# Binder edits against a Cytophagales STAS/SEC14 domain-containing protein

Target, a STAS/SEC14 domain-containing protein from Cytophagales: MAVVHKSAALIIHYHAATAVLEAEWLGFVSSEQLRSGLQELLRHGRLRRVRGWIANHKQMRTIRLDDQEWMLEQFIPRVAELPLVRLGLVYSDDPLNRMAIKRVISSGSKMLPCQIEFFSETQQAQQWVGEGATNALPQL

Starting binder: QEELKELLKGMSKEERKELLKEIVAAIRRAAGSDEEFEAGLQELYAFLQEMGFEDDAKILAALKKAQQ

Predicted complex (target, then binder):
């Protein structure tokens, strides 16, 4: 596991053994921080051809409504272009974030050709997403 | 939010108004900035519209204006 990006609002972890990307969001994230962070996630996702994605919202506060709309319109379609097998989301401690993320995923999941699950704990998401990415690898 | 939806369904309009005042106050206390508070109110407003409580969403808008 390696940190491939780190800012006040976002830490991106890469799990090379399983080709899993983990986005760890921290605090109340401004529109600029959110949108630039999501674009950086897409850059790493494409560069590494990630097979699993963990959206870790555990410590994230709520998201502005217009940023949720931007995610649905500009981010989710780009995620759909990645060869993802599983997308694991970790629930935030902030109930307003949980509402926001559920709205984005409920609206956007039809565009995503991967399995999508929510988890209370980061380790559960890591295990489930990693299993999916590993099982999809060719055997020889 | 599933718990909030079920609670609101069982309440009168007046009861919902009083609960919304408490929720707004809780959002205010939890927010670390005015920017975060505004985002929280936007989320509550969107929730009320999605659940069919459009009258309550109008009440929320009035409560927000009254804080100024």
């Amino acid at each position: 596991m390696a940190v491939v990006h780190k800012s006040a609002a976002l830490i991106i972890h890469y799990h090379a053994a399983t080709a899993v990307l983990e986005a760890e969001w921290l605090g109340f994230v401004s529109s600029e921080q959110l949108r630039s962070g999501l674009q950086e996630l897409l850059r790493h996702g494409r560069l590494r051809r990630v097979r699993g994605w963990i959206a870790n919202h555990k410590q994230m506060r709520t998201i502005r409504l217009d940023d949720q709309e931007w995610m649905l319109e500009q981010f989710i379609p780009r995620v759909a272009e990645l060869p993802l097998v599983r997308l694991g989301l970790v629930y935030s401690d902030d109930p307003l974030n949980r509402m926001a993320i559920k709205r984005v995923i409920s609206s956007g999941s039809k565009m995503l050709p991967c399995q999508i699950e929510f988890f209370s704990e980061t380790q559960q998401a890591q295990q489930w997403v990693g299993e999916g990415a590993t099982n999809a690898l060719p055997q020889l | 939010q599933e718990e909030l939806k079920e609670l609101l369904k069982g309440m009168s309009k007046e009861e919902r108004k009083e609960l919304l005042k408490e929720i707004v106050a809780a959002i205010r206390r939890a927010a670390g900035s005015d920017e975060e508070f505004e985002a929280g109110l936007q989320e509550l407003y969107a929730f009320l519209q999605e659940m069919g409580f459009e009258d309550d969403a109008k009440i929320l808008a009035a409560l927000k204006k009254a804080q100024q």

All structures and changes in binding described here are computed, not measured.

## 1. Positions 1, 40 and 43

The binder receives phenylalanine in place of Gln1, lysine in place of Gly40 and glutamine in place of Glu43. Gln1 rests on target Met99, and Gly40 grazes target Thr62 and Leu96. Glu43, in the binder's third helix, hydrogen-bonds to target Gln68, pairs with Arg103 and packs against Leu96, Met99 and Ala100.

The result is a large loss of predicted affinity, with no reliable placement of the binder. Lys40 may be repelled by nearby target Arg61, but the edits cannot be separated.

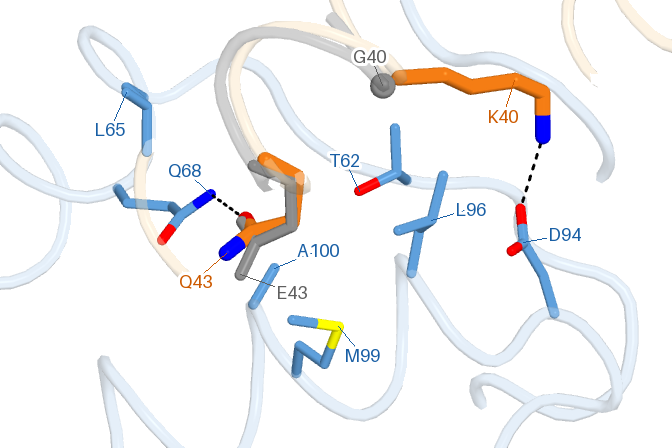
Gln43 and Lys40 near target Thr62, Gln68 and Leu96, with old side chains gray, new ones orange and target residues blue. These views use one predicted model apiece and draw its polar contacts as dashes; the text goes by what most predictions agree on, which may be fewer bonds.

## 2. Positions 39, 43 and 51

Valine replaces Ala39, which touches target Phe28 and Arg64. Asparagine replaces Glu43, the partner of target Arg103, and alanine replaces Met51, which has no lasting contact.

With these edits, predicted binding is enhanced, and the variant becomes the baseline. Val39 additionally reaches target Thr62. Asn43 hydrogen-bonds to target Thr62, Gln68, Arg103 and the Ile63 backbone. A short amide that both donates and accepts hydrogen bonds plausibly suits this polar patch.

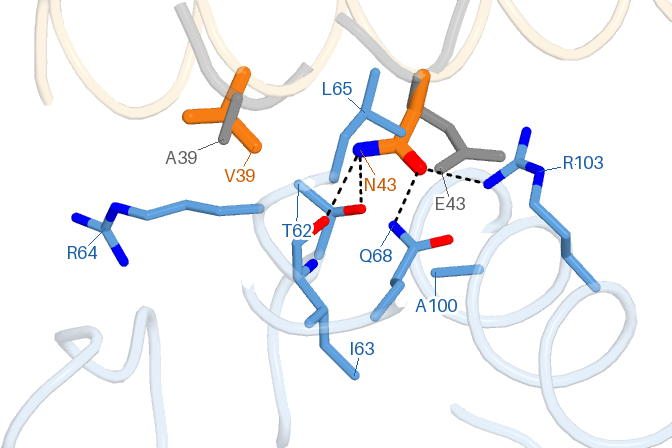
Asn43 and Val39 beside target Thr62, Ile63, Arg64, Gln68 and Arg103.

## 3. Positions 4, 33, 42 and 43

This variant has phenylalanine in place of Leu4, tyrosine in place of Ser33, and aspartate in place of both Gln42 and Asn43. Leu4 and Ser33 skim target Met99 and Phe28, respectively. Gln42 lies on target Leu65, and Asn43 makes the hydrogen bonds just described.

The edits appear to impair predicted binding severely, leaving the complex uncertain. Aspartate lacks asparagine's side-chain donor, which may contribute.

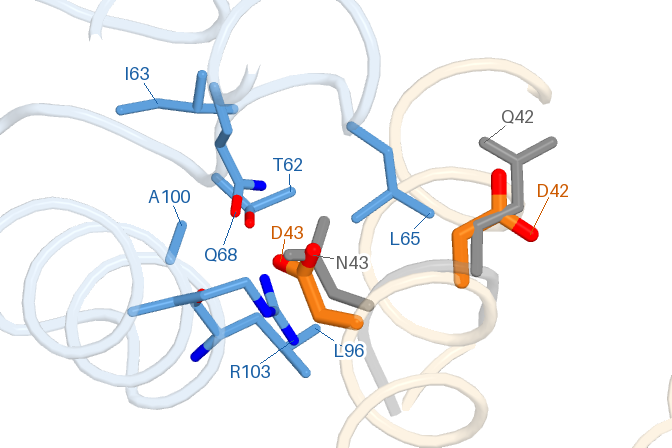
Asp43 and Asp42, laid onto the baseline pose, near target Thr62, Ile63, Leu65 and Gln68.

## 4. Positions 1, 30, 39 and 43

Methionine replaces Gln1, next to target Met99, and lysine replaces Ala30, whose backbone bonds to target Arg61. Val39, on target Phe28, reverts to alanine, and glutamine replaces the hydrogen-bonding Asn43.

The variant is expected to bind on par with the baseline, which stays. Met1 and Lys30 preserve the earlier contacts, while Ala39 loses target Thr62. Gln43 bonds to target Gln68 and packs on Leu96, Met99 and Ala100, perhaps trading polar contacts for packing. Gln43 alone therefore seems unlikely to explain variant 1.

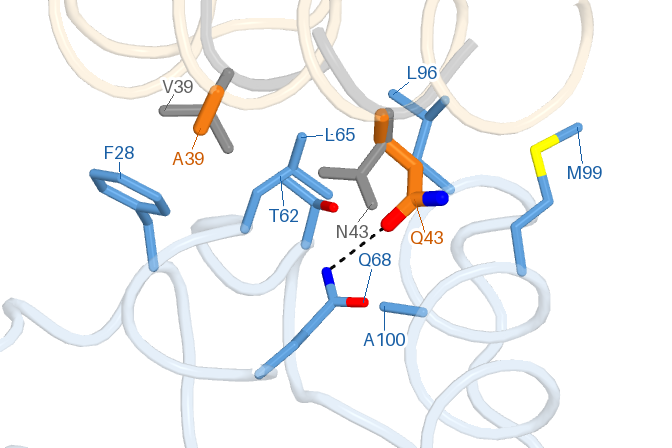
Gln43 and Ala39 with target Phe28, Gln68, Leu96 and Met99.

## 5. Positions 36, 40, 44 and 50

The edits are phenylalanine in place of Glu36, alanine in place of Gly40, lysine in place of Leu44 and arginine in place of Glu50. Glu36 packs on target Phe28 and forms a salt bridge with Arg61, though close to the like-charged Asp94. Glu50 pairs with target Arg103, while Gly40 and Leu44 make only slight contact.

This set greatly weakens modelled binding, and no dependable pose emerges. Removing both acids and setting a positive charge against target Arg103 is a plausible cause.

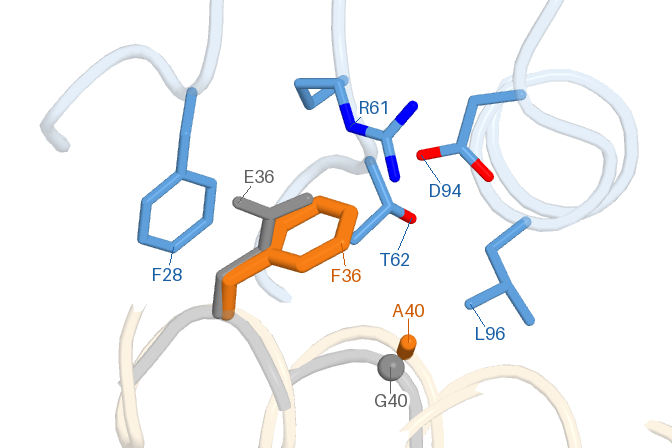
Phe36 and Ala40, laid onto the baseline pose, near target Phe28, Arg61 and Asp94.

## 6. Positions 27, 36 and 43

Methionine replaces Ile27, which touches target Leu96 from the second helix. Isoleucine replaces Glu36, the partner of target Arg61, and serine replaces Asn43, which bonds to the target's Ile63 backbone.

Predicted affinity falls steeply, and the binder's position is unresolved. Isoleucine cannot form the salt bridge, and serine may be too short to stand in for asparagine.

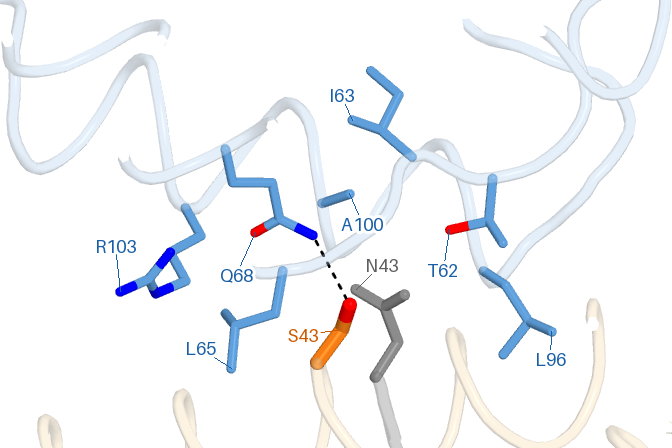
Ser43 among target Thr62, Ile63, Gln68 and Arg103.

## 7. Positions 1, 36 and 40

The variant carries methionine in place of Gln1, aspartate in place of Glu36 and proline in place of Gly40. The outgoing residues lie by target Met99, Arg61 and Thr62, respectively.

In their presence, computed binding is sharply diminished, without a trustworthy complex. Proline has no backbone amide hydrogen and probably distorts the third helix.

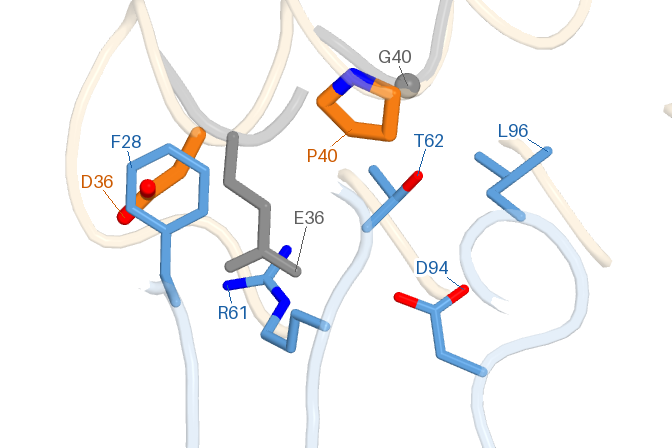
Asp36 and Pro40 near target Phe28, Arg61, Thr62 and Leu96.

## 8. Positions 36, 42 and 50

Aspartate replaces Glu36, proline replaces Gln42 and arginine replaces Glu50. The original residues engage target Arg61, Leu65 and Arg103, respectively.

These edits appear to impair predicted binding heavily, and no orientation is convincing. A mid-helix proline and a charge reversal facing target Arg103 are both likely liabilities.

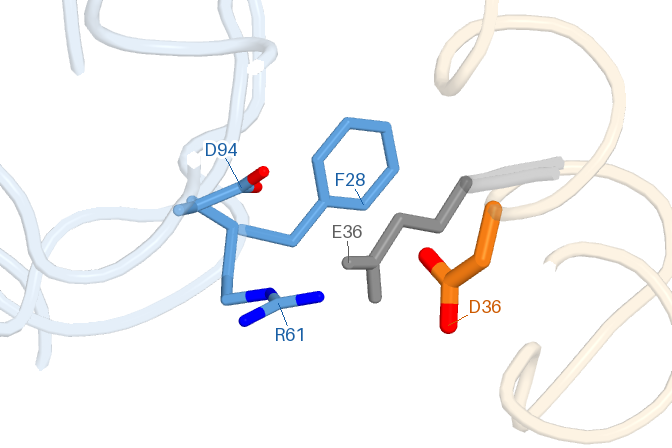
Asp36, laid onto the baseline pose, beside target Phe28, Arg61 and Asp94.

## 9. Positions 1, 36 and 47

The binder takes methionine in place of Gln1, aspartate in place of Glu36 and tyrosine in place of Phe47. Gln1 and Phe47 both pack on target Met99, and Glu36 sits between target Arg61 and Asp94.

The variant is predicted to bind more strongly and becomes the baseline. Tyr47 packs on target Leu96, Met99 and Arg103 and hydrogen-bonds to Gln68 and the Ala100 backbone, while Asn43 gives up its bond to Gln68. Asp36 keeps the salt bridge without crowding target Asp94, and Met1 moves to target Arg103. The added hydroxyl may anchor the ring, though its share of the gain is unknown. This result also suggests that Asp36 was not the main problem in variants 7 and 8.

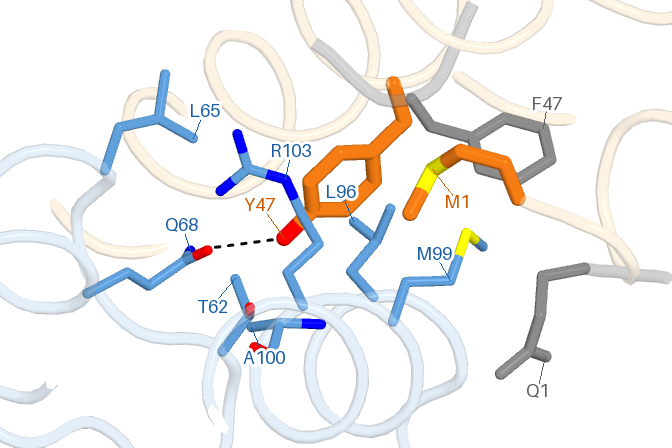
Tyr47 and Met1 with target Gln68, Leu96, Met99, Ala100 and Arg103.

## 10. Positions 27, 31, 35 and 40

Phenylalanine replaces Ile27, on target Leu96, and lysine replaces Ala31, at the edge of target Arg61. Aspartate replaces Glu35, which packs on target Phe28 and pairs with Arg64. Tyrosine replaces Gly40, near target Thr62 and Leu96.

The combination greatly weakens predicted binding. Phe27 retains its contact, and Tyr40 hydrogen-bonds to target Arg61, Asp94 and the Thr62 backbone. However, Lys31 puts a like charge near target Arg61, and Asp35 loses the salt bridge. These costs may outweigh the new bonds.

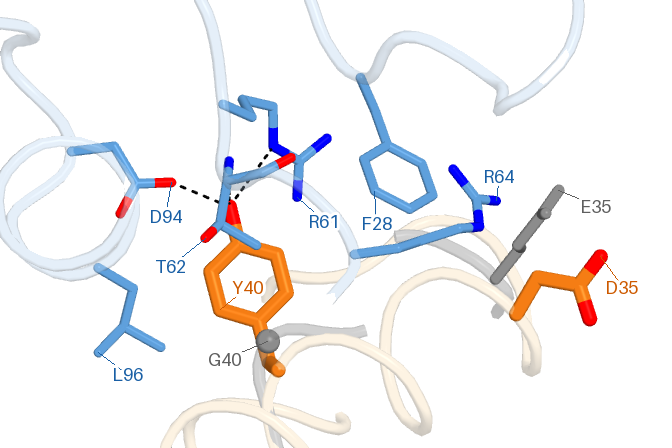
Tyr40 and Asp35 near target Phe28, Arg61, Arg64 and Asp94.

## 11. Positions 22, 36, 40 and 42

The edits are lysine in place of Glu22, glutamate in place of Asp36, tyrosine in place of Gly40 and lysine in place of Gln42. Glu22 has no stable contact, and Asp36 pairs with target Arg61. Gly40 brushes target Thr62 and Leu96, and Gln42 brushes target Arg64 and Leu65.

Predicted affinity rises, making this variant the baseline. Tyr40 repeats its hydrogen bonds from variant 10 and packs on target Arg61, Thr62, Asp94 and Leu96. Glu36 keeps the salt bridge, Lys42 lies on target Leu65, and Lys22 stays clear of the interface. Tyrosine seems to fill space that glycine leaves empty, which points to its companion edits as the burden in variant 10.

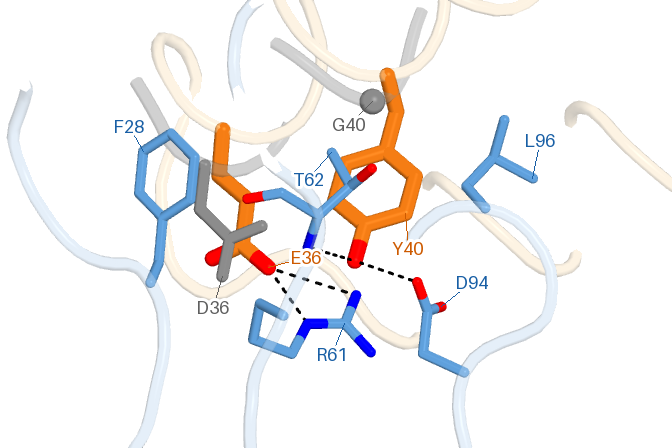
Tyr40 and Glu36 with target Arg61, Thr62, Asp94 and Leu96.

## 12. Positions 31, 40 and 43

Aspartate replaces Ala31, just within reach of target Arg61, and serine replaces the extensively bonded Tyr40. Glutamate replaces Asn43, which now bonds to the target's Ile63 backbone and touches Leu65.

With these edits, modelled binding is much diminished and the pose is unreliable. Serine keeps a hydroxyl but probably lacks tyrosine's reach, and glutamate removes the amide donor.

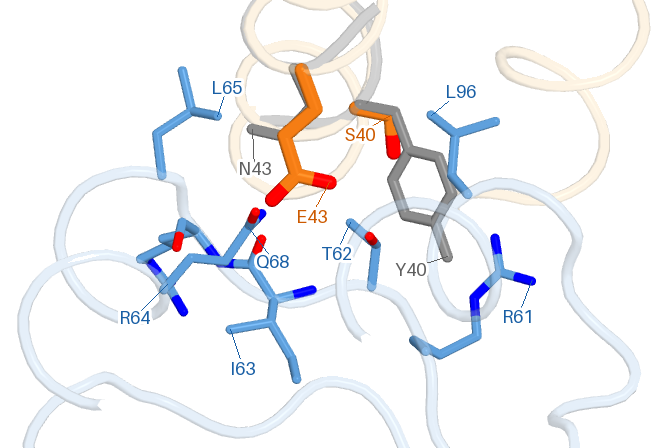
Ser40 and Glu43, laid onto the baseline pose, near target Arg61, Thr62, Ile63 and Leu96.

## 13. Positions 3, 35 and 43

This variant has tyrosine in place of Glu3, phenylalanine in place of Glu35 and leucine in place of Asn43. Glu3 grazes target Arg98 and Lys102, Glu35 pairs with target Arg64, and Asn43 bonds to the target backbone.

The edits appear to impair predicted binding greatly. Tyr3 packs on target Pro95 and Met99, Phe35 on Phe28, and Leu43 on Thr62, Leu65 and Leu96. This packing apparently cannot offset the lost polar bonds, and binder Lys42 and Tyr47 also leave target Leu65.

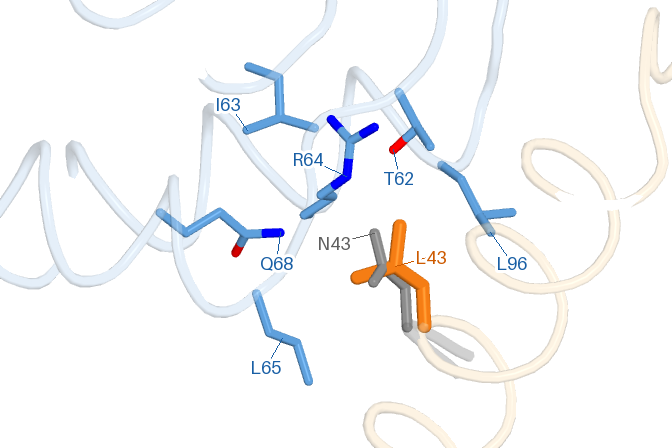
Leu43 among target Thr62, Ile63, Leu65 and Leu96.

## 14. Positions 3, 30 and 47

Aspartate replaces Glu3 and serine replaces Ala30, both marginal contacts. Alanine replaces Tyr47, which bonds to target Gln68 and covers Leu65, Leu96, Met99 and Arg103.

The variant is expected to bind more weakly than the baseline. Ser30 gains a hydrogen bond to target Arg61, but Asp3 makes no lasting contact and Ala47 only skims target Met99. Loss of the ring is the likeliest cause.

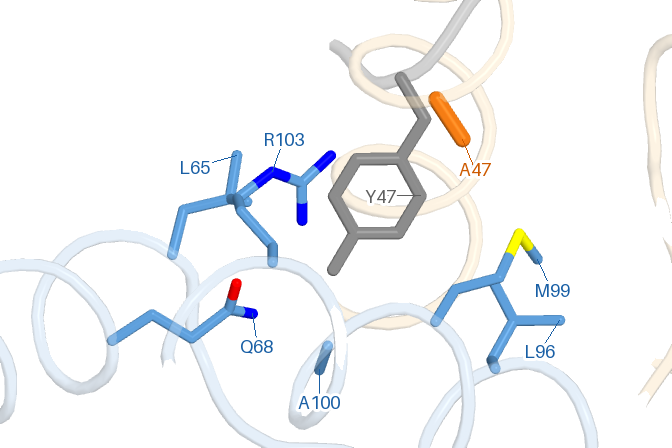
Ala47 facing target Leu65, Gln68, Leu96, Met99 and Arg103.

## 15. Positions 4, 35 and 46

The binder receives isoleucine in place of Leu4, methionine in place of Glu35 and leucine in place of Ala46. The old residues contact target Met99, Arg64 and Leu65, respectively.

These edits leave predicted binding about as it is, and the baseline stays. Ile4 and Leu46 keep the same partners, while Met35 hardly reaches target Arg64. That salt bridge thus seems dispensable here, or is offset by the other edits, so its loss alone may not explain variants 10 and 13.

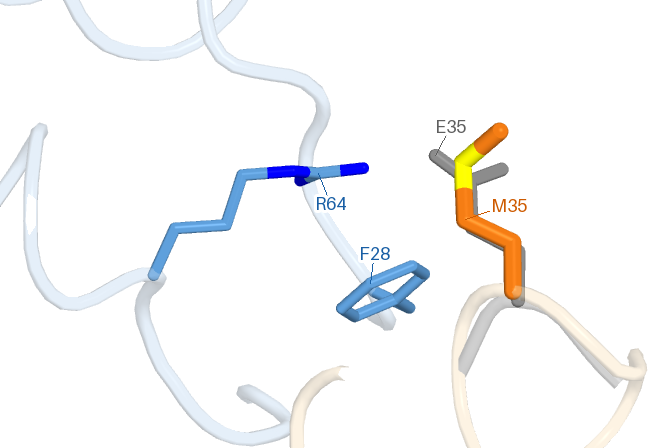
Met35 near target Phe28 and Arg64.

## 16. Positions 35, 42 and 50

Leucine replaces Glu35, phenylalanine replaces Lys42 and lysine replaces Glu50. The two glutamates pair with target Arg64 and Arg103, and Lys42 rests on target Leu65.

Predicted affinity drops sharply, with no credible bound arrangement. As in variants 5 and 8, a positive charge at binder position 50 may repel target Arg103.

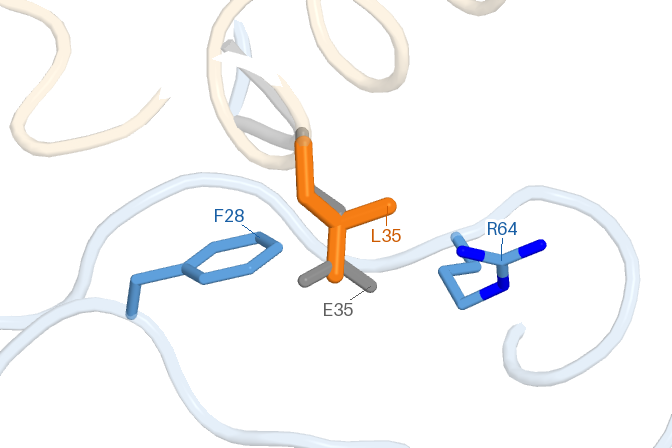
Leu35 beside target Phe28 and Arg64.

## The best design and what the target favors

The best design is variant 11, predicted to bind far better than the start, with a confidently modelled interface. It carries Met1, Lys22, Val39, Tyr40, Lys42, Asn43, Tyr47 and Ala51, with Glu36 restored.

Final binder: MEELKELLKGMSKEERKELLKKIVAAIRRAAGSDEEFEVYLKNLYAYLQEAGFEDDAKILAALKKAQQ

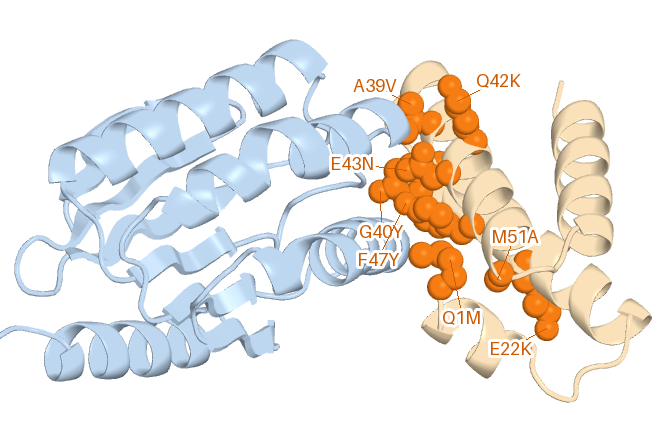
The final complex, with the target pale blue, the binder pale orange and side chains that differ from the start as orange spheres.

Because edits always came in groups, preferences at single positions remain inferences. The predictions favor an interface carried by the binder's third helix, with tyrosines at 40 and 47 combining packing and hydrogen bonding. Tyr40 addresses target Arg61, Thr62, Asp94 and Leu96, while Tyr47 addresses Leu65, Gln68, Leu96, Met99 and Arg103. Between them, position 43 favors a neutral amide, with asparagine reaching the target's Ile63 backbone.

Acids at binder positions 36 and 50 suit target Arg61 and Arg103, while glutamate at 35 pairs with Arg64 but seems less essential. Positions 39, 42 and 46 supply aliphatic packing against target Phe28 or Leu65, and positions 1 and 4 add peripheral contacts. The predictions disfavor proline in the third helix, positive charges at 31 or 50, hydrophobic replacements at 36 or 43, and small side chains in place of either tyrosine.